# Fitting a nanobody to the strands of FliW

How can a binder cover exposed hydrophobic side chains while satisfying the charges and backbone groups among them? That is the problem posed by this site, made largely of strands and loops, on flagellar assembly factor FliW from Nautiliaceae.

Target sequence: MKFLVKKPIPGFENISEVELQKIDDTFAILKDTDGNVLFTLVNPFILRNDYDFEVPADIKVLLDLNENSDIEVYSNVVMKEPITEAIVNFKAPFIFNKSNNTMAQVILENEGYLKIGDFVKE

Starting nanobody (VHH): QLQLVESGGGLVQAGGSLRLSCTASGSTSLMGWFRQGPGKEREFVAVILFVGDRTYYVDSVKGRFTISRDNAKNTLYLQMNSLKSEDTAVYYCAAQPLGDETGTAYWGKGTRVTVSS

The predicted pose of the binder on its target:
Amino acid sequence: MKFLVKKPIPGFENISEVELQKIDDTFAILKDTDGNVLFTLVNPFILRNDYDFEVPADIKVLLDLNENSDIEVYSNVVMKEPITEAIVNFKAPFIFNKSNNTMAQVILENEGYLKIGDFVKE
Amino acid sequence: QLQLVESGGGLVQAGGSLRLSCTASGSTSLMGWFRQGPGKEREFVAVILFVGDRTYYVDSVKGRFTISRDNAKNTLYLQMNSLKSEDTAVYYCAAQPLGDETGTAYWGKGTRVTVSS
């Protein structure tokens, strides 16, 4: 499924269109159409039961979000061996509005990067 | 820099089989096959994740293609069975290095598969 990038992605500011490929309930792949970018993404809500945030007002405007929007949220994951050493970027999730095929990466002030092994133990 | 080298492409009759290989110069978190047919954009074919050998295929190849990897050799495989003329394309290996924080995609040069009727 292709999405228009509504806010430049840091480090990849020239990318205006991405494709999201869902792998299963946990993982997805994000790529650009030119093949410069390949991200492994994870559903952050499956990983952390306490993960929650309000979408910032500027992102709501950029993506034309309302209560009827069909939204998916993913975080970038840096895969490592063992998986407990993998690092999830909870600070900067990607928001995909499937209702209008737009996306943006948002920065959350109260979130950070966490190793999977540090929070799965609860 | 991760380097990827594909092999195994060639000319094959419809209904036939080919096995593609891709050797990476280092460990990967994700490896996959993409293809570009004549006059078409590059399209996803199959991917395998390091974690649990999770695989995903585009619908048009499900049941005919099998992706696999040999971690000891840093090698990705694509077994292509029951080949059709629409499978004619240049097949590209793509990978994300294990531990890579940049998101930069690495690609091989491609290997050509031609399926004749």

Residues are numbered sequentially along each chain, not by an antibody scheme. All structures and effects on binding here are computed rather than measured. Each variant mutates the parent, meaning the best binder so far, and only a variant that ranks better replaces it.

## The CDR3 flank

Q: Binder Tyr56 rests on target Ile23, while Ala105 touches target Val37 and Leu38 and shares a backbone hydrogen bond with Asn36. What does Y56D/A105R do?

A: Computed binding goes down sharply, and the model cannot place the binder reliably. Putting charges against hydrophobic residues is a plausible cause, though either mutation could be responsible.

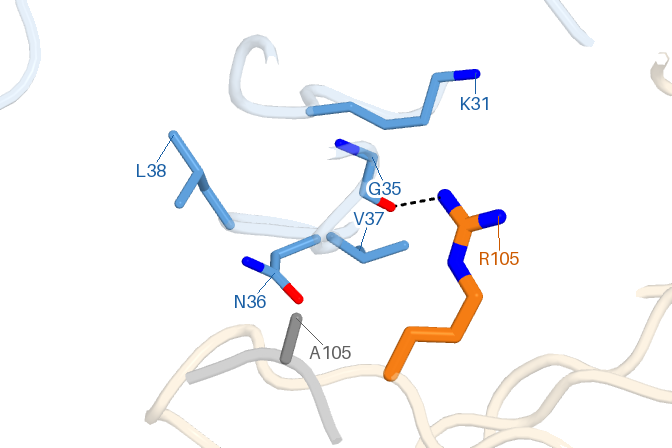
A105R is shown with the old side chain gray, the new one orange, and target residues including Asn36, Val37 and Leu38 blue. Throughout, dashed lines are the polar contacts of just the one model drawn; the text follows the consensus of the predictions, so the two can differ.

Q: Binder Thr102 only grazes target Phe12 and Phe39, and Ala105 lies against target Val37 and Leu38. How does T102M/A105W fare?

A: It ranks far worse, again with no dependable binding geometry. Both variants so far enlarge residue 105, which suggests limited room there, although neither isolates that change.

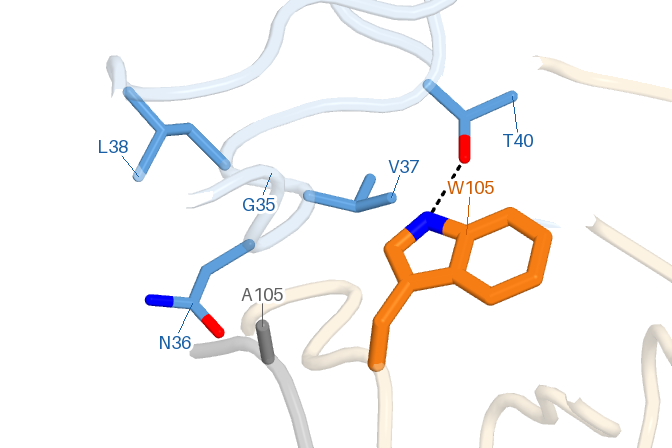
A105W is shown beside target Asn36, Val37 and Leu38.

## Where hydrophobic and polar surfaces meet

Q: Binder Leu30 contacts target Ile29 and Leu38, and Phe50 leans on target Glu81. What follows from L30T/F50R?

A: The pair is predicted to strengthen binding and becomes the parent. Thr30 keeps the Ile29 contact and hydrogen-bonds to target Thr40, while Arg50 forms a salt bridge with Glu81. Giving these polar groups partners probably outweighs a lost salt bridge between binder Glu41 and target Lys2, but the credit cannot be divided.

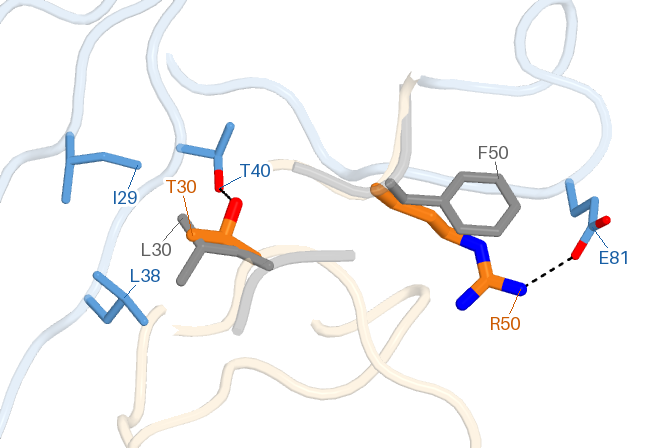
L30T/F50R is shown with target Ile29, Leu38, Thr40 and Glu81.

Q: Binder Glu101 lies against target Val78, which Asp100 hardly reaches. What is the effect of D100W/E101W?

A: This variant comes out far behind in the prediction. Trp101 touches target Val78, Ile87, Asn89 and Tyr113, while Trp100 remains peripheral. The wider contact does not explain the loss; perhaps adjacent bulky rings strain the loop.

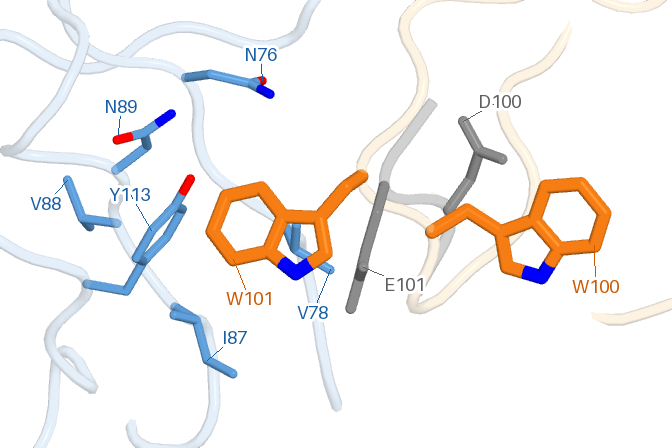
D100W/E101W is shown near target Val78, Ile87, Asn89 and Tyr113.

Q: Binder Arg50 pairs with target Glu81, and Tyr56 touches target Ile23 and hydrogen-bonds to Gln21. Where does R50H/Y56V rank?

A: It ranks worse. His50 contacts target Met79 instead of bridging to Glu81, and Val56 still touches Gln21 and Ile23 but has no side-chain group for hydrogen bonding. Either missing polar interaction could account for the decline.

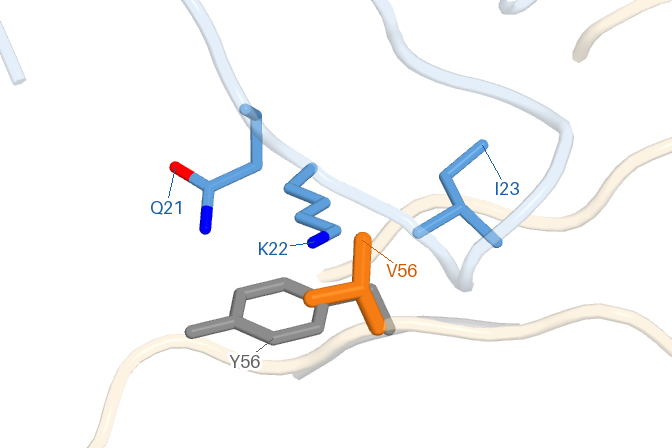
Y56V is shown beside target Gln21, Lys22 and Ile23.

## The CDR3 and CDR2 contacts

Q: Binder Gly103 and Ala105 make backbone hydrogen bonds to target Leu38 and Asn36, respectively. What happens with G103H/A105P?

A: Computed binding goes up, and both mutations are carried forward. His103 retains the backbone bond and adds contacts with target Phe12 and Phe39. Pro105, lacking an amide hydrogen, loses the Asn36 bond but still meets target Val37 and Leu38. Aromatic packing and a stiffer loop may more than repay that loss.

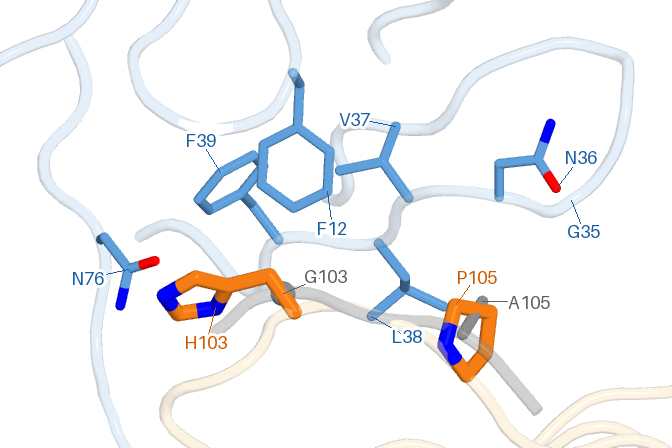
G103H/A105P is shown with target Phe12, Asn36, Val37, Leu38 and Phe39.

Q: Binder Arg54 lies against target Phe27 and forms a salt bridge with Asp24. What does R54M change?

A: The mutation is predicted to weaken binding. Met54 touches target Ile23, Asp24 and Phe27 but offers the carboxylate no countercharge. Because this mutation comes alone, it points fairly directly to the value of the salt bridge.

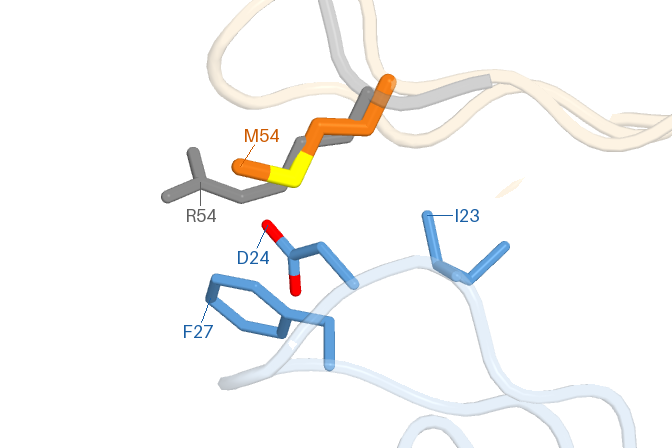
R54M is shown among target Ile23, Asp24 and Phe27.

Q: Binder Asp100 makes only glancing contact with target Val78. How does D100L compare with the parent?

A: It comes out ahead in the prediction and is the new parent. Leu100 also just brushes Val78, so direct contact does not explain the gain. Elsewhere, binder Phe34 now meets target Asp34 and Gly35, while binder Trp107 loses its hydrogen bond to Gly35. Removing the charge may alter how the loop settles.

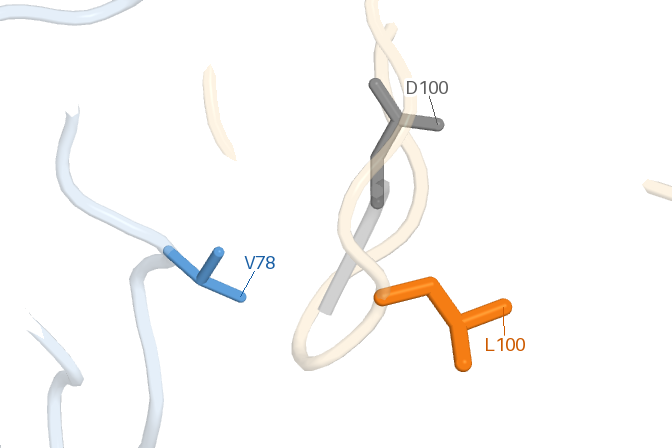
D100L is shown near target Val78.

Q: Binder Leu98 lies along target Met79, Lys80 and Glu81, and His103 meets target Phe12 and Phe39. What comes of L98F/H103S?

A: By the model, this variant is much less likely to bind. Both new residues keep the same partners, although contacts from binder Phe34 and Arg42 to target Asp34 disappear. Serine may cover the aromatic patch poorly, or phenylalanine may fit less well than leucine.

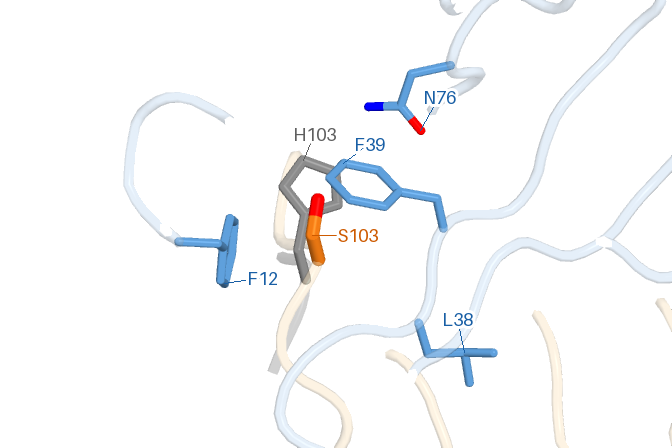
H103S is shown with target Phe12, Leu38 and Phe39.

Q: Binder His103 contacts target Phe12 and Phe39, and Pro105 now rests on target Gly35 and Leu38. What does the reversion H103G/P105A do?

A: Computed binding falls steeply. Ala105 regains its backbone bond to target Asn36, and binder Trp107 its bond to Gly35, but Gly103 cannot reach the phenylalanines. The packing and rigidity of the histidine and proline together seem worth more than the recovered hydrogen bonds.

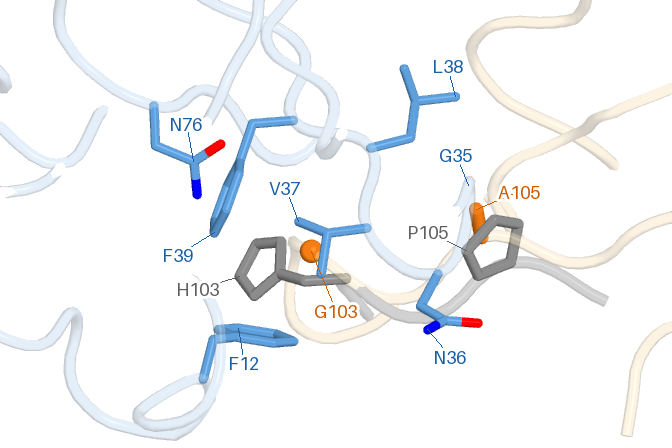
H103G/P105A is shown beside target Phe12, Gly35, Asn36, Leu38 and Phe39.

## Polar partners across the face

Q: Binder Thr30 touches target Leu38 and hydrogen-bonds to Thr40, while Tyr56 sits against target Gln21. How does T30V/Y56D fare?

A: It ranks far worse. Val30 keeps the Leu38 contact, but target Thr40 loses its hydrogen bonds to both binder residue 30 and binder Gln96. Asp56 gains a hydrogen bond to Gln21. The cost may lie in leaving Thr40 unpartnered, in trading a ring for a charge, or in both.

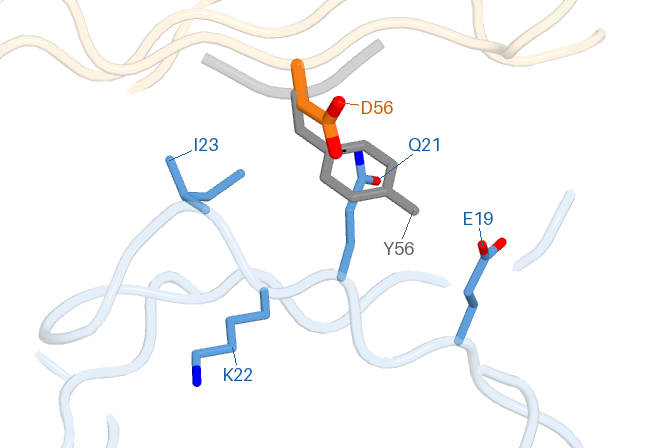
Y56D is shown near target Glu19, Gln21 and Ile23.

Q: Binder Gln96 hydrogen-bonds to target Thr40 and the Leu38 backbone, and His103 lies against target Phe12 and Phe39. What is expected of Q96K/H103Q?

A: Computed binding is about unchanged, so the parent stays. Lys96 bonds to the same groups, and Gln103 keeps the aromatic contacts and the backbone bond to Leu38. The replacements apparently do the same jobs, although opposing effects could be cancelling.

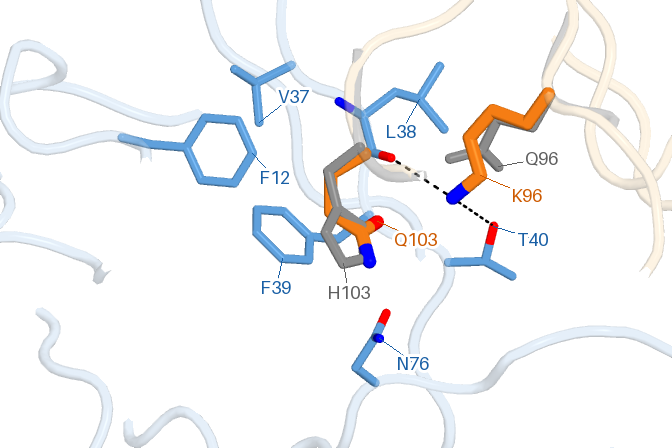
Q96K/H103Q is shown with target Phe12, Leu38, Phe39 and Thr40.

Q: Binder Arg50 forms a salt bridge with target Glu81, and Tyr56 contacts target Gln21. What results from R50N/Y56L?

A: The pair is predicted to weaken binding greatly. Neither new residue holds a consistent contact, and the binder shifts, with its Phe44 leaving target Gln21 and its Leu49 leaving target Ile29. Arg50, Tyr56 or both probably help set the binding orientation.

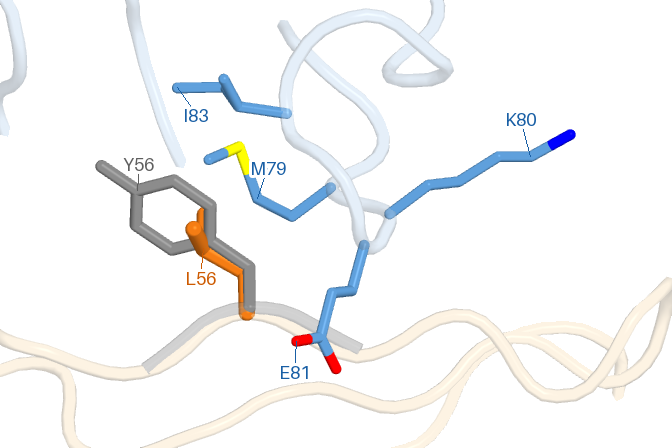
Y56L is shown with the old binder laid onto the new pose, alongside target Met79, Lys80, Glu81 and Ile83.

## The patch around target Ile29

Q: Binder Leu49 covers target Ile23, Phe27 and Ile29, while Leu100 skims target Val78. Where does L49I/L100F rank?

A: It ranks roughly level with the parent and is not kept. Ile49 retains Ile23 and Phe27 but loses Ile29, and Phe100 scarcely meets Val78. Both positions seem to allow some variety in hydrophobic shape.

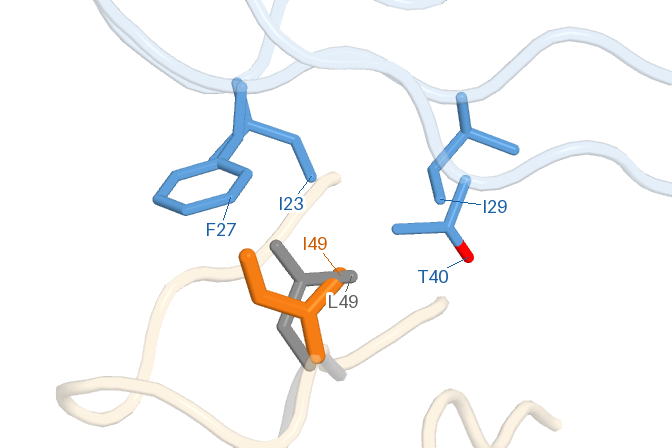
L49I is shown among target Ile23, Phe27 and Ile29.

Q: Binder Val47 touches target Ile29. What does V47I do?

A: The prediction hardly moves, and Val47 stays. Ile47 reaches target Leu38 as well as Ile29. The extra contact may add little because other binder residues already cover Leu38.

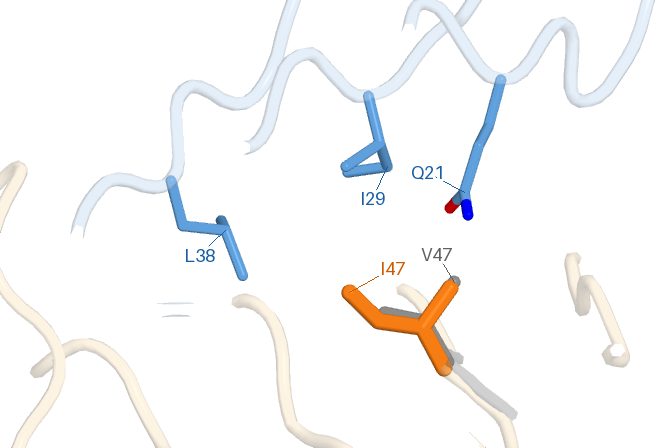
V47I is shown beside target Gln21, Ile29 and Leu38.

Q: Binder Leu49 and Arg54 both contact target Ile23 and Phe27; the leucine also meets Ile29, and the arginine pairs with Asp24. What follows from L49N/R54I?

A: The variant comes out far behind, and the model finds no trustworthy placement for it. A likely reason is mismatched chemistry: an amide is offered to a hydrophobic patch and a hydrocarbon to a carboxylate.

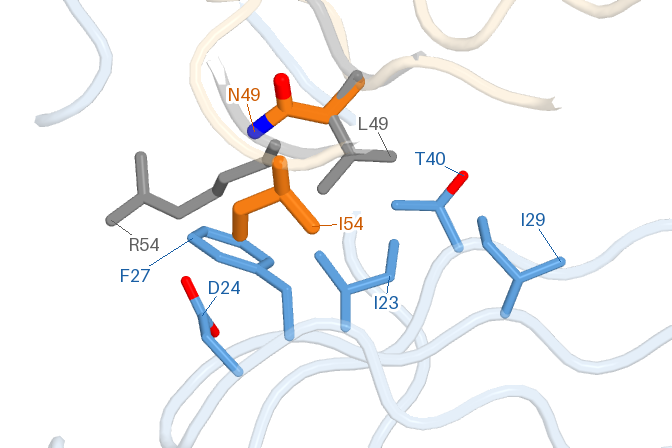
L49N/R54I is shown laid onto the parent's pose, near target Ile23, Asp24, Phe27 and Ile29.

## The whole interface

The best design carries L30T/F50R/D100L/G103H/A105P. It ranks far better than the start, and its interface is predicted with confidence.

Final sequence: QLQLVESGGGLVQAGGSLRLSCTASGSTSTMGWFRQGPGKEREFVAVILRVGDRTYYVDSVKGRFTISRDNAKNTLYLQMNSLKSEDTAVYYCAAQPLGLETHTPYWGKGTRVTVSS

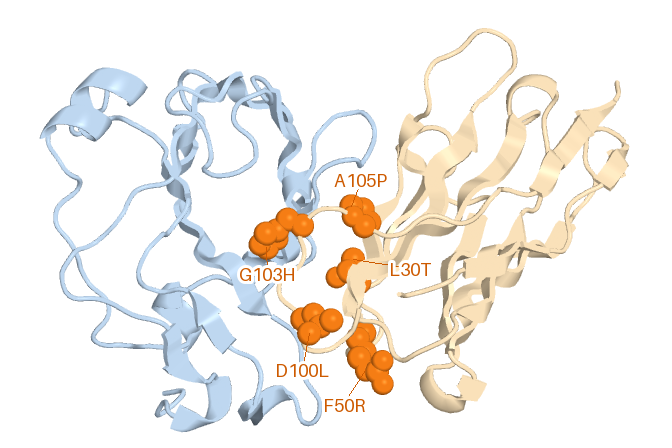
The final complex is shown with the target pale blue, the binder pale orange, and side chains that differ from the start as orange spheres.

The predictions favor a binder that covers FliW's hydrophobic residues and supplies partners for the polar groups around them. Aliphatic side chains at binder positions 47 and 49 suit the patch of target Ile23, Phe27 and Ile29, while binder Val51 and Leu98 cover target Met79. Arginines at 50 and 54 answer target Glu81 and Asp24, with the cleaner evidence at 54. Threonine at 30 and a hydrogen-bond donor at 96 satisfy target Thr40, and every variant that replaces binder Tyr56 ranks worse, though always alongside another mutation.

In CDR3, binder residues 99 and 103 make backbone hydrogen bonds to target Met79 and Leu38. The favored loop has a side chain at 103 that covers target Phe12 and Phe39, such as histidine or perhaps glutamine, together with proline at 105. Leucine is preferred to aspartate at 100, for reasons the contacts leave open.

The predictions argue against removing either arginine, putting a polar residue at 49, shrinking residue 103, or adding bulk at 101 or 105, although most of these cautions rest on paired mutations. Extra contact alone does not reliably raise computed binding; matching each side chain to the chemistry it faces appears to matter more.